Designing a minibinder against Cas2, one swap at a time

The target is the CRISPR-associated endoribonuclease Cas2 from Bacillales, possibly just one domain of it. The site is a face of beta strands, with neighboring loops and a C-terminal tail rich in hydrophobic residues. The binder has 63 residues in three helices.

Target sequence: MRRYVIVSYDISDPRRWRKVYKIVRGYGTHIQYSVFLCQLTERDEAELRELLLDVIHHSMDQVIFARLGTVQSKAAERNMTCIGRDFVPMDLKGFVF

Starting binder sequence: DQVIEDLAEAINENFGNDQEMILGFAAFLSSVLDRTGRPFASLSRDEIFEVVREFKAEVARRQ

In silico complex, binder last:
């Protein structure tokens, strides 16, 4: 089952940025700058996450996965997850949903 | 995929490269889909843009 996922990344090094761009464009449509809209199965998302973990700096870089809608769950299985540095929902100026 | 193109257009026209707004919108859209039980792919262009308008109104209320 495919899910629509916005993938947004903040990569501090230009070389790592280009590597991340090249990886993510294999999974989705480039919207702008460091933002893609992807259609991912759970397997695709796991594969994408593993590829990105191999490239990013684990404390300096951040990749956010924002799923559009929940997968069979009202509890909104935390539709936003991240890798790299921690994501703080309050950084969205109170748009924590 | 038309829904992808419609979403990209909505984001580009309304939020530009403002990542915080884009992510806030994504979270807001997800909550709308959850409340309505609609899959994202079922949304028309007009419905996507209506969600954009609702999000902007919500942002304005919170300021």
């Amino acid at each position: 089952m495919r899910r629509y996922v916005i993938v947004s990344y903040d990569i501090s090094d230009p070389r790592r940025w280009r590597k991340v761009y090249k990886i993510v464009r294999g999974y989705g449509t480039h919207i702008q700058y460091s933002v893609f809209l992807c259609q991912l199965t759970e397997r695709d998302e796991a594969e994408l996450r593993e590829l990105l973990l191999d490239v990013i700096h684990h404390s300096m870089d951040q990749v956010i996965f924002a799923r559009l809608g929940t997968v069979q769950s009202k509890a909104a299985e935390r539709n936003m997850t991240c890798i790299g540095r921690d994501f703080v929902p309050m950084d969205l100026k109170g748009f924590v949903f | 995929d038309q829904v992808i193109e419609d979403l990209a257009e909505a984001i580009n026209e309304n939020f530009g490269n403002d990542q915080e707004m884009i992510l806030g919108f994504a979270a807001f859209l997800s909550s709308v889909l959850d409340r309505t039980g609609r899959p994202f792919a079922s949304l028309s262009r007009d419905e996507i843009f209506e969600v954009v308008r609702e999000f902007k109104a919500e942002v304005a209320r919170r300021q």

All structures and outcomes here are computed, with each swap judged by how a predicted interface scores, and nothing is measured. Each step is made on the best design so far and compared with it.

The first step is Arg62Met, in the binder's third helix, where arginine lies against Phe95 in the target's tail. The swap is predicted to diminish binding. Methionine touches target Lys93, Gly94 and Phe95, while binder Ile22 loses target Val35. An arginine can lay its flat, charged end against an aromatic ring, and a neutral chain may be a poor substitute.

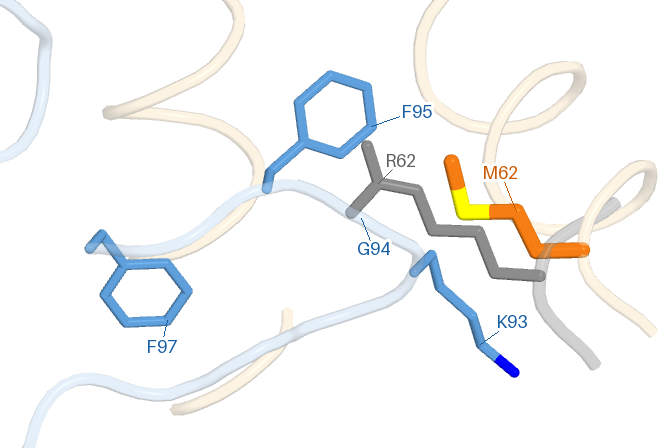
Arg62Met beside target Lys93, Gly94, Phe95 and Phe97, with the old side chain gray, the new one orange and target residues blue. The close-ups each come from a single predicted structure, whose polar contacts are dashed; only those that persist from model to model count as bonds in the text.

Arg62Ala shortens the same Phe95 contact residue to a methyl group. This scores far below the starting design. Alanine reaches only target Gly94, and the binder loses backbone hydrogen bonds to target Gln32 and Gly69, along with the Val35 contact. Taken with methionine, this suggests that reach matters here and that arginine's head group adds something more.

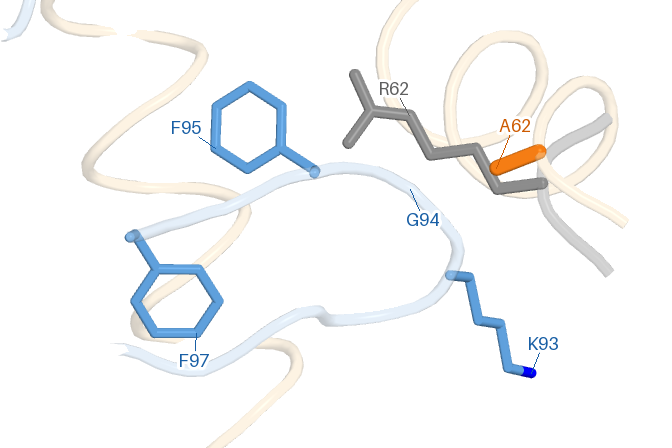
Arg62Ala with target Lys93, Gly94, Phe95 and Phe97.

Ala41Pro changes the loop after the binder's second helix, where alanine rests on target Tyr4. The predicted effect is positive, and this becomes the best design so far. Proline keeps the same partner, so no new contact explains the gain. Its ring may stiffen the loop while sitting snugly against the tyrosine.

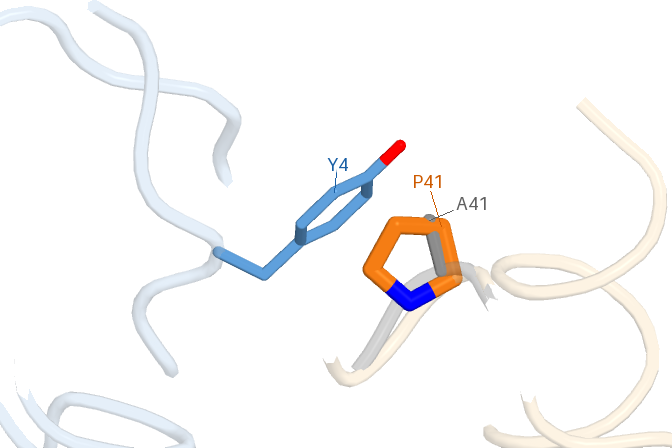
Ala41Pro next to target Tyr4.

Val59Leu lengthens a third-helix side chain that touches target Lys93 and Phe95. The score is essentially unchanged, and valine stays. Leucine has the same partners, while binder Glu20 gains a salt bridge to target Lys93 and binder Ile4 loses target Gln39. Either aliphatic residue seems to cover this patch adequately.

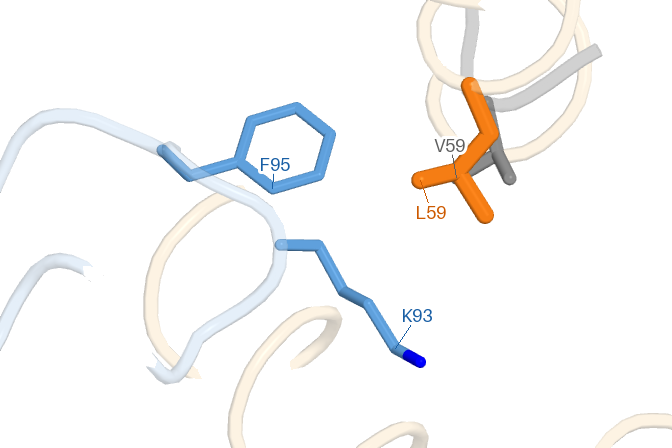
Val59Leu with target Lys93 and Phe95.

Ser30Ala + Asp34Arg alters the second helix where it meets a target loop. Ser30 hydrogen bonds to the backbone of target Arg67 and Gly69, and Asp34 to target Asn79 and both the backbone and side chain of Thr70. The pair is expected to hurt a great deal. Alanine merely touches Asn79, and arginine keeps only the Asn79 hydrogen bond. Losing the grip on the loop backbone is the likely cost, though the blame cannot be divided between the swaps.

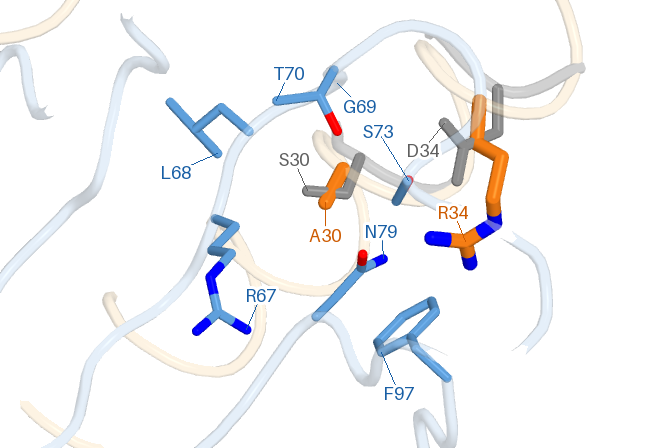
Ser30Ala + Asp34Arg among target Arg67, Leu68, Gly69, Thr70, Asn79 and Phe97.

Ala27Pro replaces a small residue that sits against target Phe97, midway along the binder's second helix. By the score it is far inferior. Proline still touches Phe97, but binder Asp34 loses its hydrogen bond to target Asn79. Proline lacks the amide hydrogen that a helix needs, so it probably distorts this central stretch.

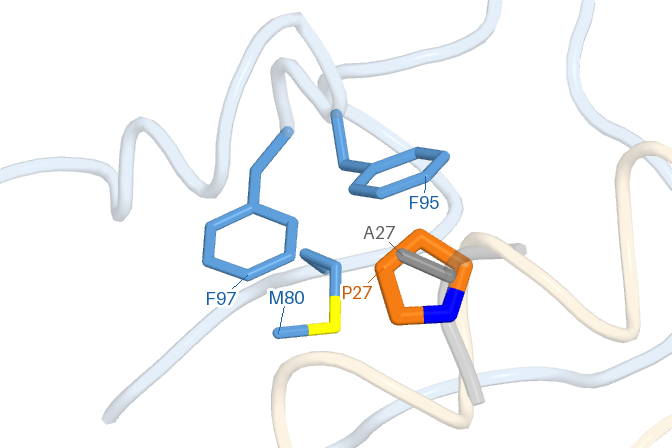
Ala27Pro near target Met80, Phe95 and Phe97.

Pro41Ile returns to the binder loop residue resting on target Tyr4. Binding is predicted to diminish sharply. Although larger, isoleucine only grazes the tyrosine. Since alanine and proline both make the contact, the position appears to need compactness and a suitable backbone shape more than hydrophobic bulk.

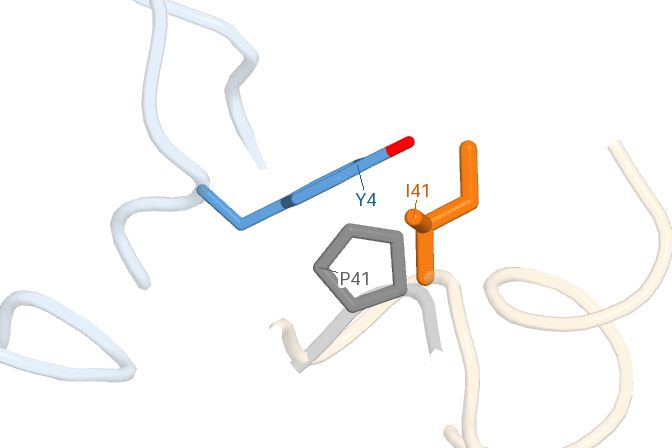
Pro41Ile beside target Tyr4.

Next door, Phe40Leu replaces a binder ring that contacts target Tyr4 and Leu68. It scores below the best design so far. Leucine keeps both partners, but binder Leu29 and Leu33 come off Leu68, and Asp34 loses its bond to the backbone of target Thr70. The full ring may be what holds this hydrophobic cluster together.

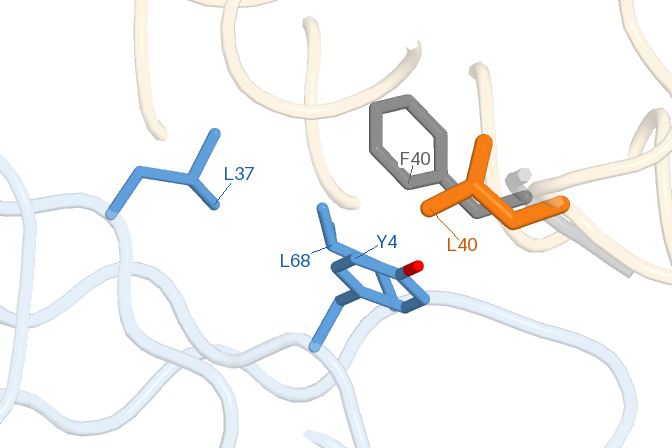
Phe40Leu with target Tyr4, Leu37 and Leu68.

Phe55Val shrinks a third-helix residue that leans on target Phe95. The predicted effect is strongly negative. The variant cannot be placed reliably on the target, so there are no new contacts to read. Plausibly the phenylalanine supports both the target's tail and the binder's own helix packing, and valine is too short for the job.

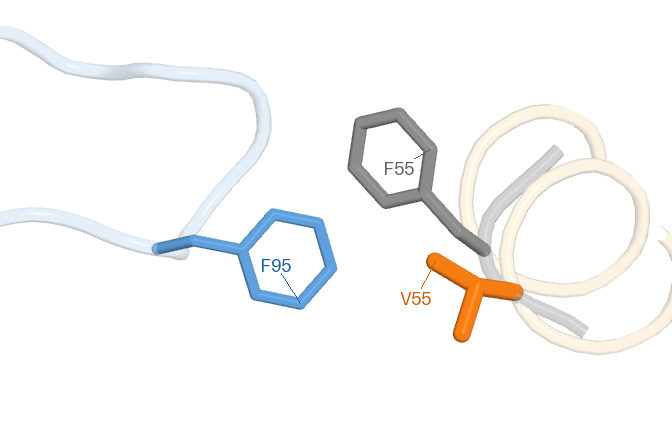
Phe55Val laid onto the earlier design's pose, with target Phe95.

Ile11Phe + Gln19Thr changes the first and second helices together. Ile11 contacts target Ile31, while Gln19 hydrogen bonds to target Ser8 and lies against Val35. The combination scores far below the best design so far. Phenylalanine adds target Ile6, threonine hardly reaches Ser8, and binder Asn17 loses its backbone bond to target Gln32. Crowding, lost reach or both could be responsible.

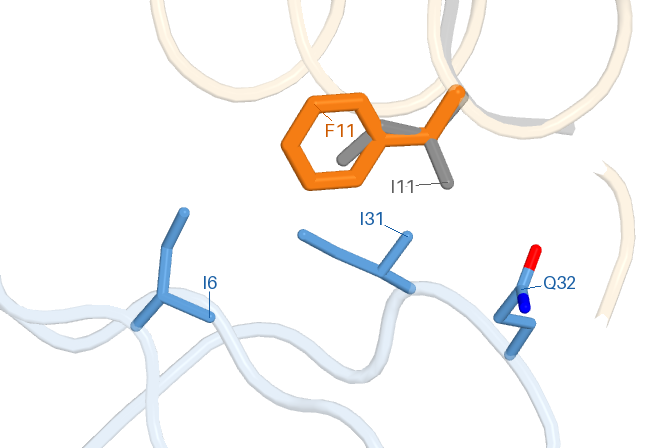
The Ile11Phe half of the pair, with target Ile6, Ile31 and Gln32.

Val3Gln puts a polar side chain near the binder's N-terminus, where valine touches target Tyr4. This is expected to hurt. Glutamine finds no lasting partner, and new contacts elsewhere, with target Met90 and Lys93, do not compensate. The tyrosine probably does better with a small nonpolar neighbor here.

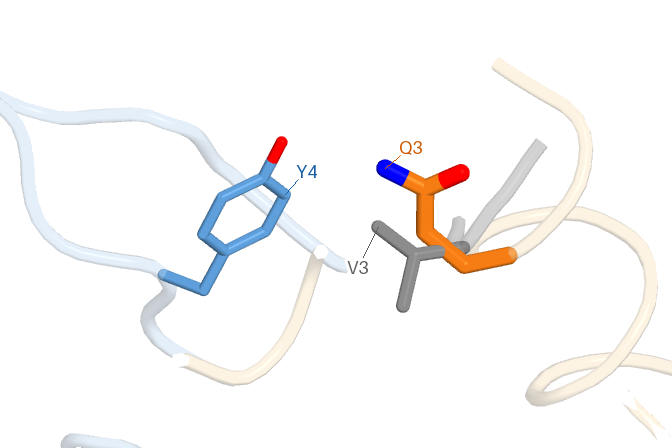
Val3Gln next to target Tyr4.

Ile11Phe now comes alone, again replacing the isoleucine against target Ile31. It is far inferior by the score. The ring touches target Ile6 and Ile31, but the Asn17 backbone bond to target Gln32 disappears again, and binder Phe28 loses target Phe95. The extra bulk may wedge the binder away from the strands. This swap is enough for a large predicted loss, which leaves the effect of Gln19Thr unknown.

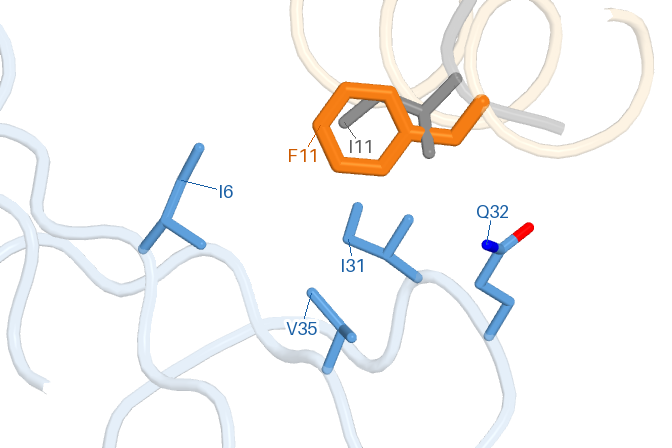
Ile11Phe with target Ile6, Ile31, Gln32 and Val35.

Gly24Ile adds a side chain on the second helix, where glycine only brushes target Leu92. It is predicted to boost binding and joins Pro41 in the best design so far. Isoleucine contacts target Leu92, Lys93, Phe95 and Phe97. Binder Phe28 shifts from Phe95 to Phe97, while the first helix gives up some contact with target Ile31 and Gln39. The likely gain comes from filling an empty hydrophobic space against the tail, and replacing glycine may also steady the helix.

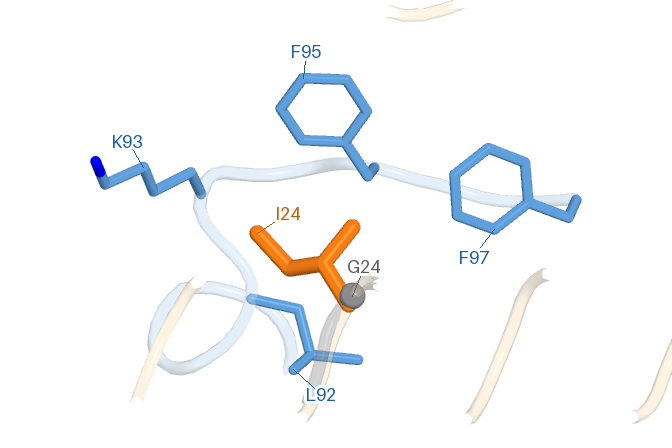
Gly24Ile among target Leu92, Lys93, Phe95 and Phe97.

Leu7Tyr enlarges a first-helix residue that sits on target Leu37. The predicted effect is negative. Tyrosine spreads over target Ile6, Ile31 and Leu37, yet binder Asp34 loses its bond to target Asn79. As at position 11, an aromatic ring touches more of the strands but may disturb how the rest of the binder sits.

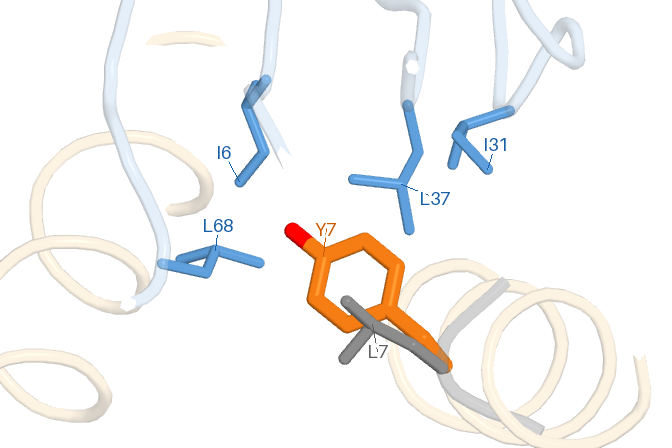
Leu7Tyr with target Ile6, Ile31, Leu37 and Leu68.

Glu20Gln + Phe28Tyr changes second-helix residues that contact target Lys93 and Phe97, respectively. The pair scores above the best design so far, and both swaps are carried forward. Glutamine still touches Lys93 and now hydrogen bonds to the backbone of target Met90 and Asp91, while tyrosine stays on Phe97. An amide can donate to backbone carbonyls where a carboxylate cannot, which is an appealing explanation, but neither swap is tested alone.

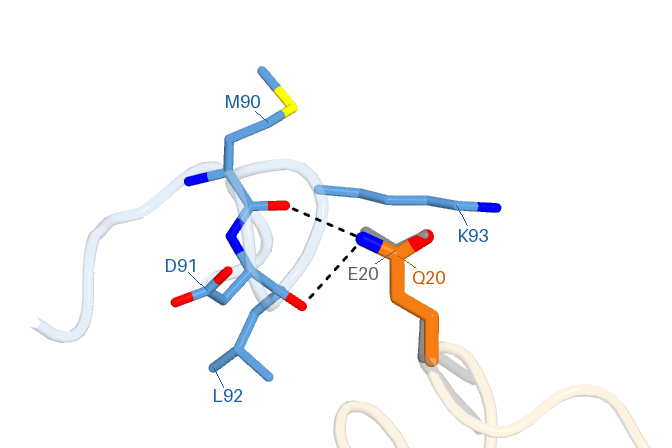
The Glu20Gln half of the pair, with target Met90, Asp91, Leu92 and Lys93.

Tyr28His puts a smaller, more polar ring in place of the binder tyrosine on target Phe97. It is expected to hurt considerably. Histidine makes no stable target contact, binder Gln20 loses its bond to the target Met90 backbone, and Ile24 loses target Lys93. Phenylalanine and tyrosine both reach Phe97, so a larger, greasier ring seems necessary to hold the tail.

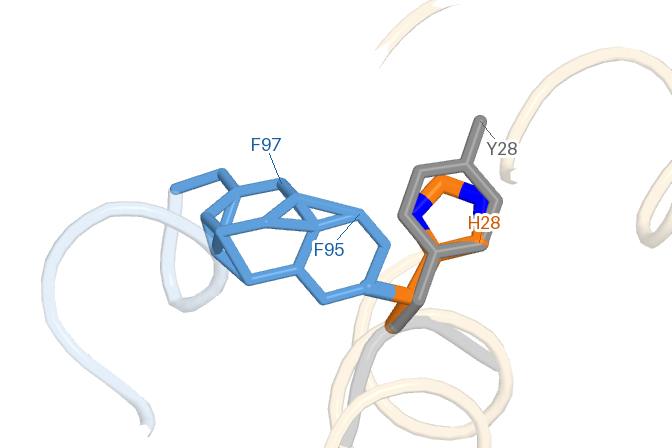
Tyr28His near target Phe95 and Phe97.

Phe40Tyr + Phe55Met replaces the binder ring against target Tyr4 and Leu68 and the one now against target Phe97. The result scores far below the best design so far. No dependable pose emerges, so contacts cannot explain it. A hydroxyl may fit poorly in the cluster at 40, or position 55 may miss its ring, as the valine variant also suggests. Either swap or both could be responsible.

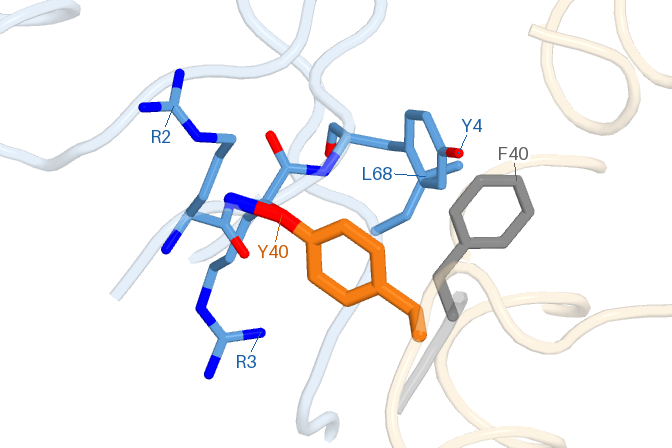
The Phe40Tyr half of the pair, with target Arg2, Arg3, Tyr4 and Leu68.

Leu7Val shortens the first-helix residue on target Leu37. A large drop in binding is predicted. Valine still touches Leu37, but binder Ser30 loses contact with target Asn79, and Asp34 packs less against target Gly69 and Thr70. With both a larger and a smaller residue scoring below it, leucine looks like the size that seats the binder best.

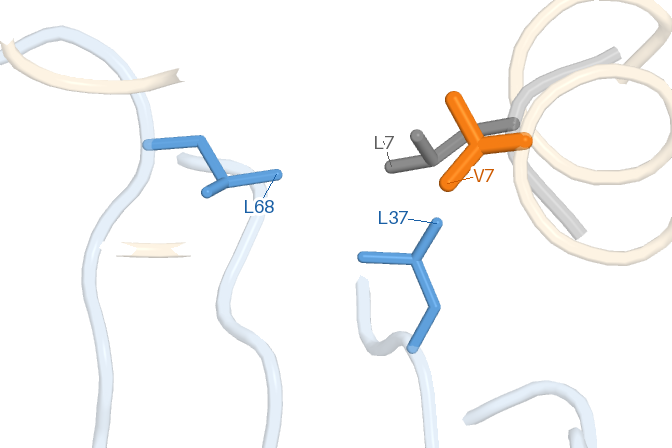
Leu7Val with target Leu37 and Leu68.

The best design overall carries Glu20Gln + Gly24Ile + Phe28Tyr + Ala41Pro. It scores far above the start, and its interface is predicted with confidence.

Final binder sequence: DQVIEDLAEAINENFGNDQQMILIFAAYLSSVLDRTGRPFPSLSRDEIFEVVREFKAEVARRQ

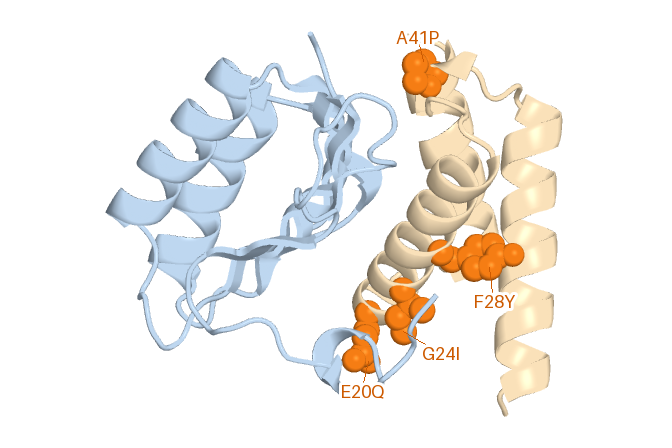
The final complex, with the target pale blue, the binder pale orange and the side chains that differ from the start as orange spheres.

On the target's strands, the predictions favor closely fitted aliphatic side chains from the binder: Val3 on Tyr4, Leu7 on Leu37 and Ile11 on Ile31. In the binder's loop, they favor Phe40 against target Tyr4 and Leu68, with a compact proline at 41.

At the target's tail, they favor hydrophobic cover for Leu92, Phe95 and Phe97. That means isoleucine at binder position 24, a large aromatic ring at 28, phenylalanine at 55, valine or leucine at 59, and arginine at 62. The favored design also hydrogen bonds to the target's backbone, through Gln20 at Met90 and Asp91 and through Ser30 and Asp34 at the Arg67 to Thr70 stretch, while Gln19 reaches target Ser8. Those polar residues are only changed in pairs, so their individual worth is less certain.

The predictions argue against aromatic bulk at binder positions 7 and 11, smaller side chains at 7, 40, 55 and 62, glutamine at 3, histidine at 28, isoleucine at 41 and proline at 27 within the helix. Added bulk is favored where it fills empty space, as at 24, and disfavored where it costs contacts elsewhere in the interface.